# Point mutations in a nanobody against a Cytophagales GIN domain protein

The starting design is a nanobody (VHH) of 112 residues, modelled lying across the β-strands of its target with all three CDRs and part of its framework in contact. The target is a putative auto-transporter adhesin head GIN domain-containing protein from Cytophagales, and the sequence used may be a single domain of it. All structures and binding effects described here are computed predictions, not measurements.

Target sequence: MKKVLLSMLLPMLFLSACDNDLVSPSVRGVGPTESETRTLNSFSKVELKINAEVVLTQGPTQEVRIEAQRNILDVLETELSGDKLEIEYGHYNVRSHDPVKVYITVPSLSEVEVAGSGKIRSAGPWTASSFRTHVSGSGEIIMSFAKVDGLRTNVSGSGEVRLSGVAQSHNTTISGSGKIYAYELASQDTYASISGSGKTYVAAARTLEVDLSGSGSVYYRGNPKVSSRISGSGKVLAED

Starting design: EVQLVESGGGLVQAGGSLRLSCVASGIDVGKHSMAWYRQPPGNERDWVATIGGSMIFYADSVKGRFTVSRDNAKNTLYLQMNSLEPEDTATYYCWDDANFIWGQGTLVTVSS

Structure prediction before any mutation:
């Protein structure tokens, strides 16, 4: 949360003292799509807060390149908060625009997050020891892992996470109505928790532990040892 | 209303140990994925450990030194911290993955 940034901006908005002055300035995209590279200090976490697509490549040389209409590029912020890259429009209300794409190459990441309606996807497989995927809102994350030891996946709201590749252990949580699609992620041990009506699809080879409250369901492939605790009408179902 | 209350922080010399507690109300701590995070001064919150069901994950920086456990009868999550280093200085927070709720934090200071 950017409490310091909010507190710095609140006095400016109040000093403009008109109902319209409390509304963020509107921007509509104009003109052709252009490309711009951003030179940034290193980071290991990415948070997408706007309606854009982030494409992630694991590679040895960091690069951040943005494709958008020029006036959208001018208001698009790539801010570092510690080791987290935040992609946002600051205090602009960006309305209609052509597609915005952000291409990121970095040697490693530990976390990706979509807050809102955007999308993050990997262009190829990732290797990590520990990795978190988090969607809050209606957006989407699509990640492929060559290998990850501990993968944590959280969805709050109605968005989706789609995962493929290989994990040792996978912890999943849904709060709301979202979905986690991980049939293509081979995992040894999986924990799945759903509060609400969401759906989780996993593959587990050794163990599957499930906690459900509400009407959501967990669907699994493989032949794991399954244990579940269900309060409500939710189900744990084998599917092959 | 869900509440998470951390305690057990304090000042400790390098090499020492502390145990943090997170007492929960409004949830059953044993049925949720729960986590510990820490926020070093001037930095973002960093993940420390997660427990869901019987599955426990640790950040690489704390593996072998920290242990997560739960006492379901007391509705309490614990973080046992051994072999503390000055880099472990932070405010430690309890987190409930299912409700997206933080505790208020407990400060740990590790002196060299």
């Amino acid at each position: 949360m950017k409490k310091v940034l909010l507190s710095m901006l609140l006095p400016m908005l109040f000093l403009s003292a008109c109902d319209n002055d409390l509304v963020s300035p509107s921007v509509r995209g104009v003109g052709p799509t252009e490309s711009e590279t951003r030179t940034l200090n290193s980071f290991s976490k990415v948070e997408l807060k706007i309606n854009a697509e982030v494409v992630l490549t694991q590679g040895p040389t960091q690069e951040v390149r943005i494709e958008a209409q020029r006036n959208i590029l001018d208001v698009l912020e790539t801010e570092l908060s510690g080791d987290k890259l935040e992609i946002e429009y600051g205090h602009y209300n960006v309305r209609s625009h052509d597609p915005v794409k952000v291409y990121i190459t970095v040697p490693s990441l530990s976390e990706v997050e979509v807050a809102g309606s955007g999308k993050i996807r990997s262009a190829g497989p990732w290797t990590a020891s520990s990795f978190r995927t988090h969607v809050s809102g209606s957006g989407e994350i699509i990640m492929s892992f060559a290998k990850v030891d501990g993968l944590r996946t959280n969805v709050s709201g109605s968005g989706e996470v789609r995962l493929s590749g290989v994990a040792q252990s996978h912890n999943t949580t849904i709060s709301g109505s979202g979905k986690i699609y991980a049939y293509e992620l081979a995992s040894q041990d999986t924990y799945a928790s759903i509060s609400g009506s969401g759906k989780t699809y996993v593959a587990a080879a050794r163990t599957l532990e499930v906690d459900l409250s509400g009407s959501g369901s967990v669907y699994y492939r493989g032949n794991p040892k399954v244990s579940s605790r269900i309060s409500g009408s939710g189900k744990v179902l084998a599917e092959d | 209303e869900v509440q998470l209350v951390e305690s057990g922080g304090g000042l400790v010399q390098a090499g020492g140990s502390l145990r943090l507690s997170c007492v929960a109300s409004g949830i059953d701590v044993g049925k949720h994925s729960m986590a510990w995070y820490r926020q070093p001064p001037g930095n973002e919150r960093d993940w420390v450990a997660t427990i869901g069901g019987s599955m426990i994950f640790y950040a690489d920086s704390v593996k072998g030194r920290f242990t997560v456990s739960r006492d379901n009868a007391k509705n309490t999550l614990y973080l046992q911290m051994n072999s503390l280093e000055p880099e472990d200085t932070a405010t430690y927070y309890c987190w409930d993955d299912a409700n997206f709720i933080w505790g208020q934090g407990t400060l740990v200071t590790v002196s060299s």

In CDR1, binder G30 and K31 meet target R229, and binder S33 hydrogen-bonds to target N171. In CDR2, binder S54 hydrogen-bonds to target E209, while binder M55 and F57 rest on the strands around target S169 and N171. In CDR3, binder D97 lies against target T173, and binder A98 and F100 reach target S175. Framework residues E44, D46, W47 and D60 contact target S81, K45, R152 and S129, respectively. Each mutant is made from, and compared with, the best design so far, called the template.

## 1. F100L

Given F100L, the binder is predicted to bind the target better. In the template, this CDR3 phenylalanine rests against target H134, S156 and S175, whereas the leucine only grazes S156. A smaller, nonaromatic side chain may be easier to accommodate on this polar patch, but the contacts alone do not explain the gain. F100L is carried forward into the template.

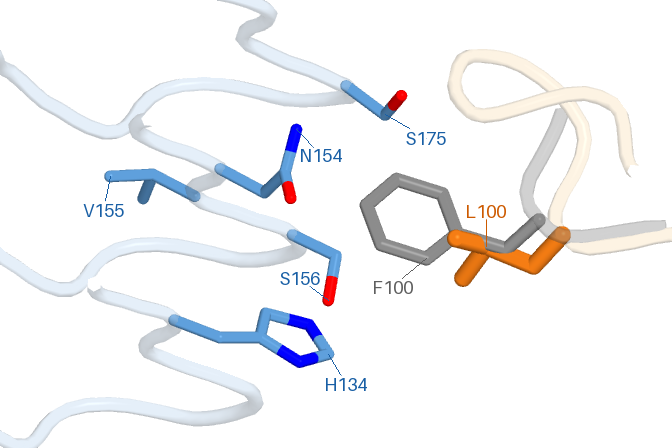
Binder mutation F100L, with the old side chain in gray, the new one in orange, and target residues including H134, S156 and S175 in blue. Each close-up shows one of several predicted models, with close polar atoms joined by dashes; some don't hold up in repeat predictions, and the text doesn't count them.

## 2. K31R

If K31R is made, the binder is expected to bind better. The CDR1 lysine lies against target D211 and R229, with a backbone hydrogen bond to target Y191. Arginine keeps these contacts and adds a salt bridge to D211 and hydrogen bonds to the backbone of target L212 and R229. Its guanidinium group can donate hydrogen bonds in several directions at once, which plausibly outweighs its closeness to the positive charge of R229. The template now carries K31R and F100L.

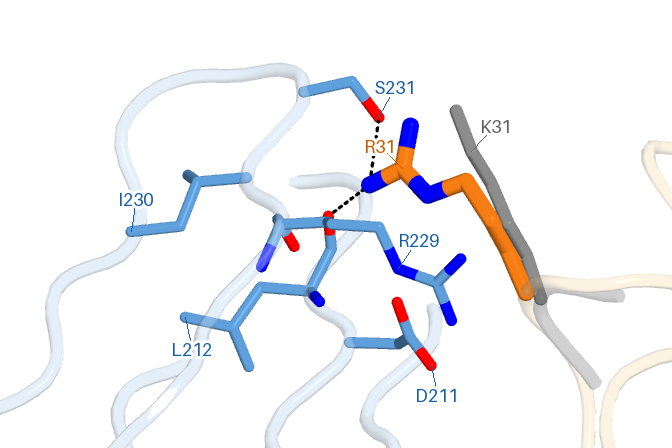
Binder mutation K31R beside target D211, L212 and R229.

## 3. S33R

S33R probably leaves the binder much less tightly bound, according to the prediction. The small CDR1 serine hydrogen-bonds to target N171. The arginine mutant cannot be placed reliably on the target, so its contacts are unknown. A reasonable inference is that the long, charged side chain does not fit where a hydroxyl already reaches the target surface. The template keeps S33.

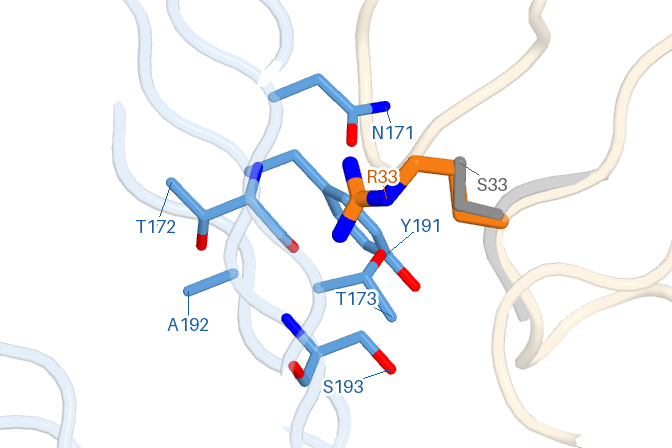
Binder mutation S33R laid onto the template's pose, near target N171, T173, Y191 and S193.

## 4. S54D

Predicted binding after S54D is reduced. The CDR2 serine hydrogen-bonds to target E209 through both its backbone and its side chain. Aspartate keeps only the backbone bond and puts a negative charge next to the glutamate. Elsewhere, binder R31 loses its hydrogen bond to the backbone of target L212. Exchanging a hydrogen-bond donor for a repelling carboxylate likely accounts for the decline, and the mutation is dropped.

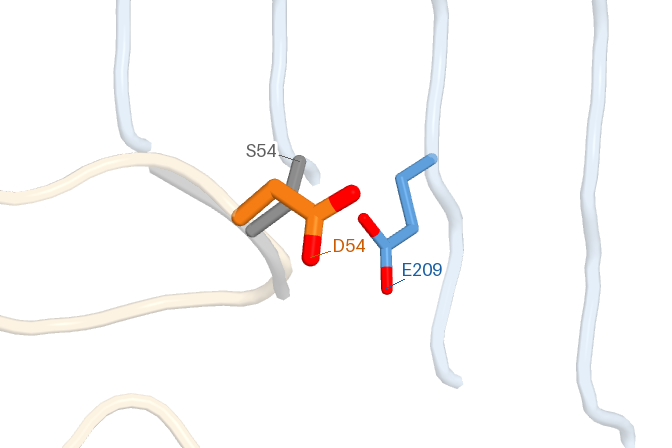
Binder mutation S54D beside target E209.

## 5. G53T

With G53T, the binder is predicted to bind far worse. In the template, this CDR2 glycine only brushes target Y191 and E209, and with threonine no dependable binding arrangement emerges. Light contact need not mean spare room: glycine may allow the loop to approach closely, or to adopt a backbone conformation that other residues disfavor. The template is unchanged.

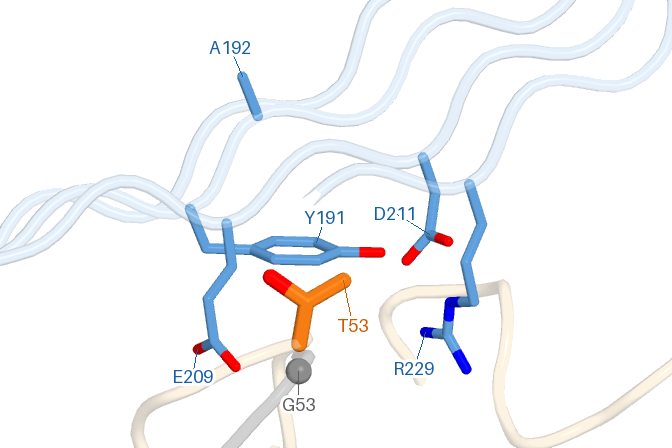
Binder mutation G53T superimposed on the template's pose, with target Y191, E209, D211 and R229.

## 6. F57E

If F57E is made, the binder is expected to bind about equally well. The CDR2 phenylalanine covers target G150, R152, S169 and N171. Glutamate gives up that packing and forms a hydrogen bond to S169 instead, with no salt bridge to R152 appearing. On this largely polar surface, the new bond may roughly compensate for the missing ring. With no clear gain, the template retains F57.

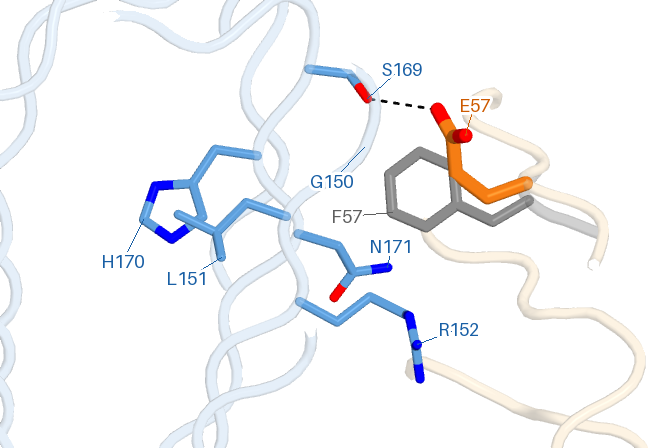
Binder mutation F57E beside target G150, R152, S169 and N171.

## 7. S33L

In the model, S33L leaves the binder holding the target far less tightly. Leucine has no hydroxyl to replace the serine's hydrogen bond to target N171, and the mutant's position on the target is uncertain. Since neutral leucine fares like arginine, charge alone cannot explain both results. Added bulk and loss of the serine hydroxyl are the likely shared causes, and S33 stays.

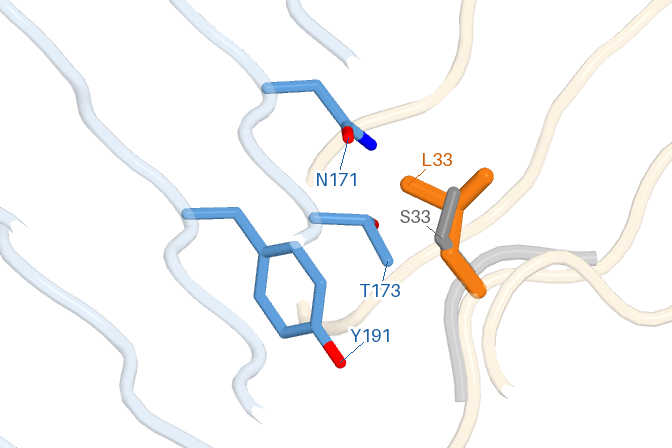
Binder mutation S33L laid onto the template's pose, near target N171, T173 and Y191.

## 8. S54T

Computed binding after S54T is essentially unchanged. Threonine preserves the serine's backbone and side-chain hydrogen bonds to target E209 and adds some packing against that residue, to no evident benefit. Together with S54D, this suggests that the hydroxyl is what suits the target carboxylate and that an extra methyl group is tolerated. The template keeps S54.

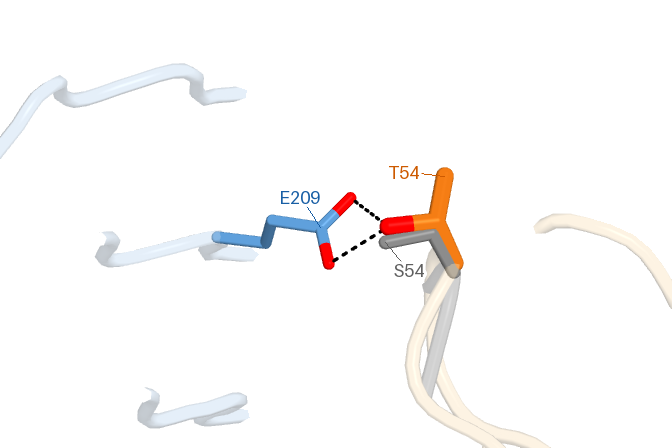
Binder mutation S54T beside target E209.

## 9. M55Y

Given M55Y, the binder is expected to bind much worse. The CDR2 methionine nestles against two target segments, S169 to N171 and D189 to Y191. The tyrosine mutant yields no trustworthy model of the complex. A flexible, unbranched methionine can mold itself to this surface in a way that a broad, rigid ring presumably cannot. The mutation is not kept.

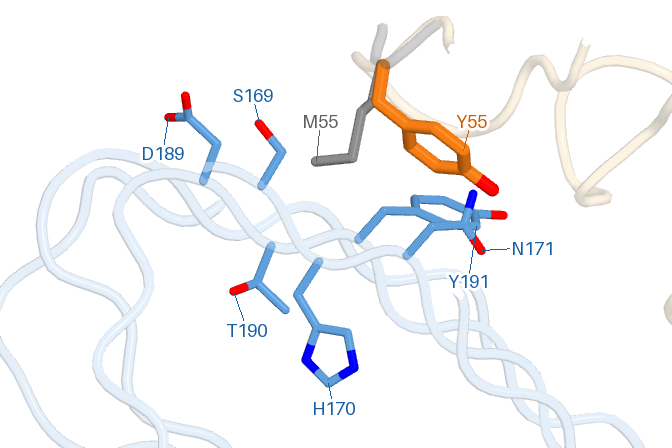
Binder mutation M55Y overlaid on the template's pose, with target S169 to N171 and D189 to Y191.

## 10. G53A

If G53A is made, the binder is predicted to bind far worse. Alanine adds only a methyl group where the glycine skims target Y191 and E209, yet the binder no longer settles convincingly on the target. The result with threonine is therefore unlikely to stem only from its branching or its hydroxyl. Even a minimal side chain appears to crowd the site or disturb the loop, and G53 is retained.

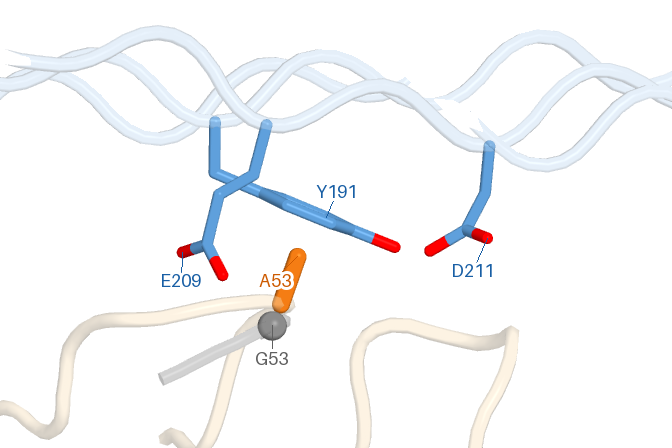
Binder mutation G53A laid onto the template's pose, near target Y191, E209 and D211.

## 11. G52V

G52V probably loosens binding greatly, as modelled. This neighboring CDR2 glycine makes only glancing contact with target N171, Y191 and E209, and the valine mutant has no reliable placement. Its branched side chain may push the loop off the target or alter the loop's shape. A single substitution cannot distinguish these explanations. The template keeps G52.

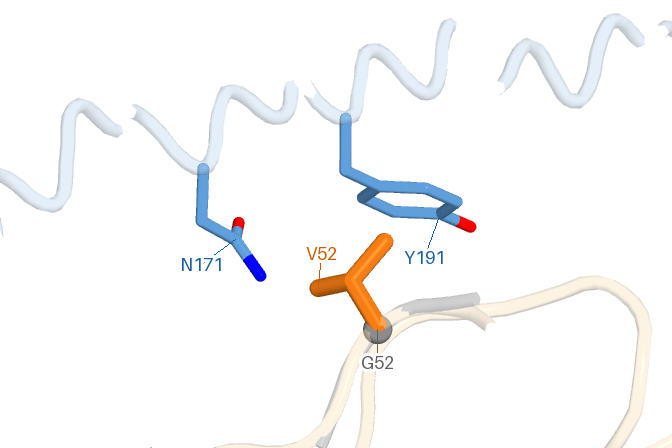
Binder mutation G52V superimposed on the template's pose, with target N171 and Y191.

## 12. G53R

Predicted binding after G53R is sharply reduced. The glycine lies close to target E209, which could in principle pair with an arginine, but no credible complex is obtained. Threonine, alanine and arginine differ widely in size and polarity, so their shared outcome points to a need for glycine itself. The template is unchanged.

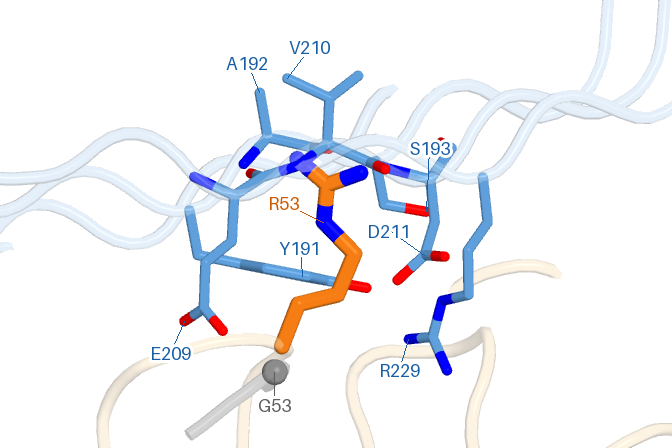
Binder mutation G53R overlaid on the template's pose, with target Y191, E209, D211 and R229.

## 13. D97G

With D97G, the binder is predicted to bind much worse. The CDR3 aspartate rests against target T173, and the glycine mutant cannot be positioned with confidence. That modest contact hardly explains so large an effect. The aspartate may help to hold CDR3 in shape, or glycine may make the loop too flexible. D97 is retained.

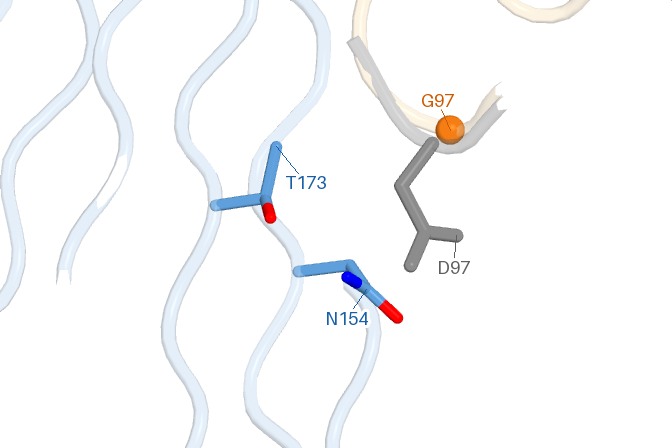
Binder mutation D97G laid onto the template's pose, near target N154 and T173.

## 14. R31L

If R31L is made, the binder is expected to bind worse. Leucine still leans on target R229, but the arginine's salt bridge and packing with target D211 are gone, as are the hydrogen bonds to target Y191, L212 and R229. Removing the positive charge beside R229 apparently does not repay the loss of this polar network. The template keeps R31.

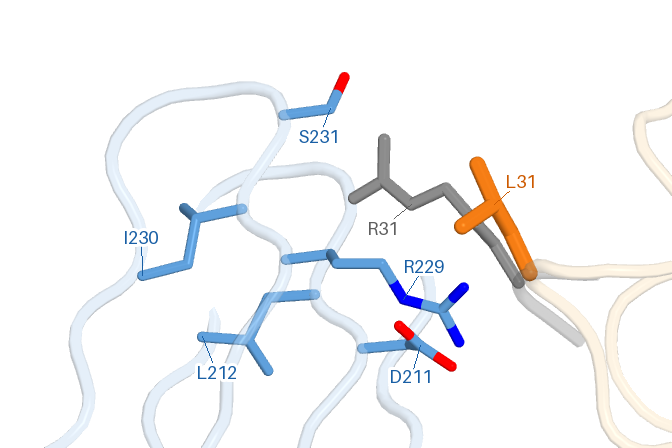
Binder mutation R31L beside target D211, L212 and R229.

## 15. R31I

Computed binding after R31I is greatly reduced. Like leucine, isoleucine retains only the packing against target R229. In addition, binder S33 loses its hydrogen bond to target N171, and binder E44 comes near the like-charged target E86. Branching close to the backbone may shift CDR1 and the binder's seating, which could explain a larger penalty than with leucine. The mutation is not adopted.

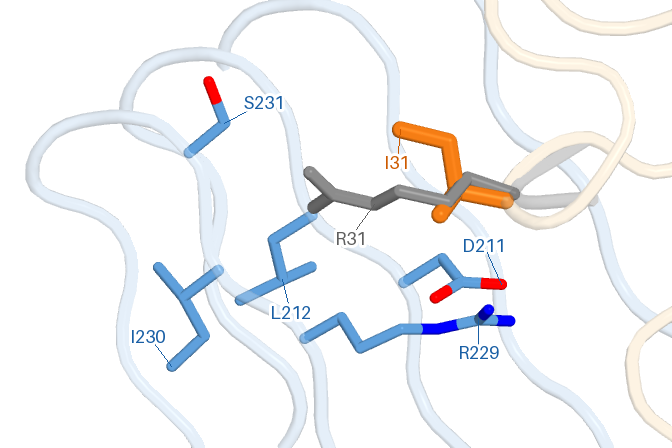
Binder mutation R31I beside target D211, L212 and R229.

## The final design and the target's preferences

The best design overall carries K31R and F100L. It is predicted to bind better than the starting design, and its interface is modelled with confidence.

Final design: EVQLVESGGGLVQAGGSLRLSCVASGIDVGRHSMAWYRQPPGNERDWVATIGGSMIFYADSVKGRFTVSRDNAKNTLYLQMNSLEPEDTATYYCWDDANLIWGQGTLVTVSS

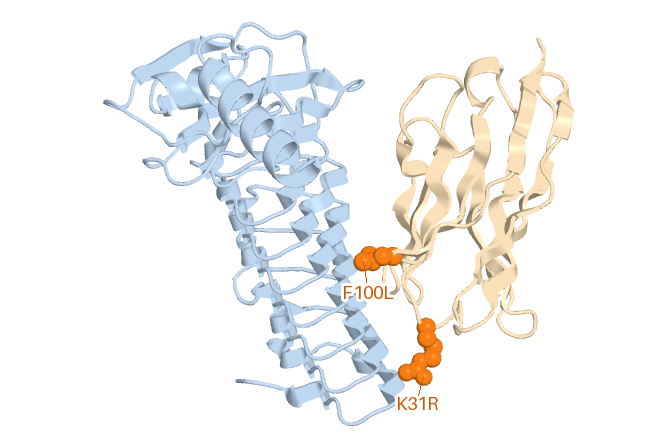
The whole final complex, with the target in pale blue, the binder in pale orange, and the side chains introduced by K31R and F100L as orange spheres.

The predictions favor a binder that brings small residues close to the target's strands and matches the polar groups around them. Arginine is preferred at binder position 31, where it engages target D211 and nearby backbone. Serine suits binder position 33, opposite target N171, and either serine or threonine supplies a hydroxyl at position 54 for target E209. Flexible methionine at binder position 55 provides broad packing, and binder G52, G53 and D97 are best preserved despite their sparse contacts. There is more freedom at the binder's original phenylalanines: position 57 accepts glutamate, and position 100 does better with leucine.

In the binder, the predictions disfavor branched hydrophobic residues at position 31, bulk at 33, valine at 52, even a small side chain at 53, a negative charge at 54, tyrosine at 55 and glycine at 97.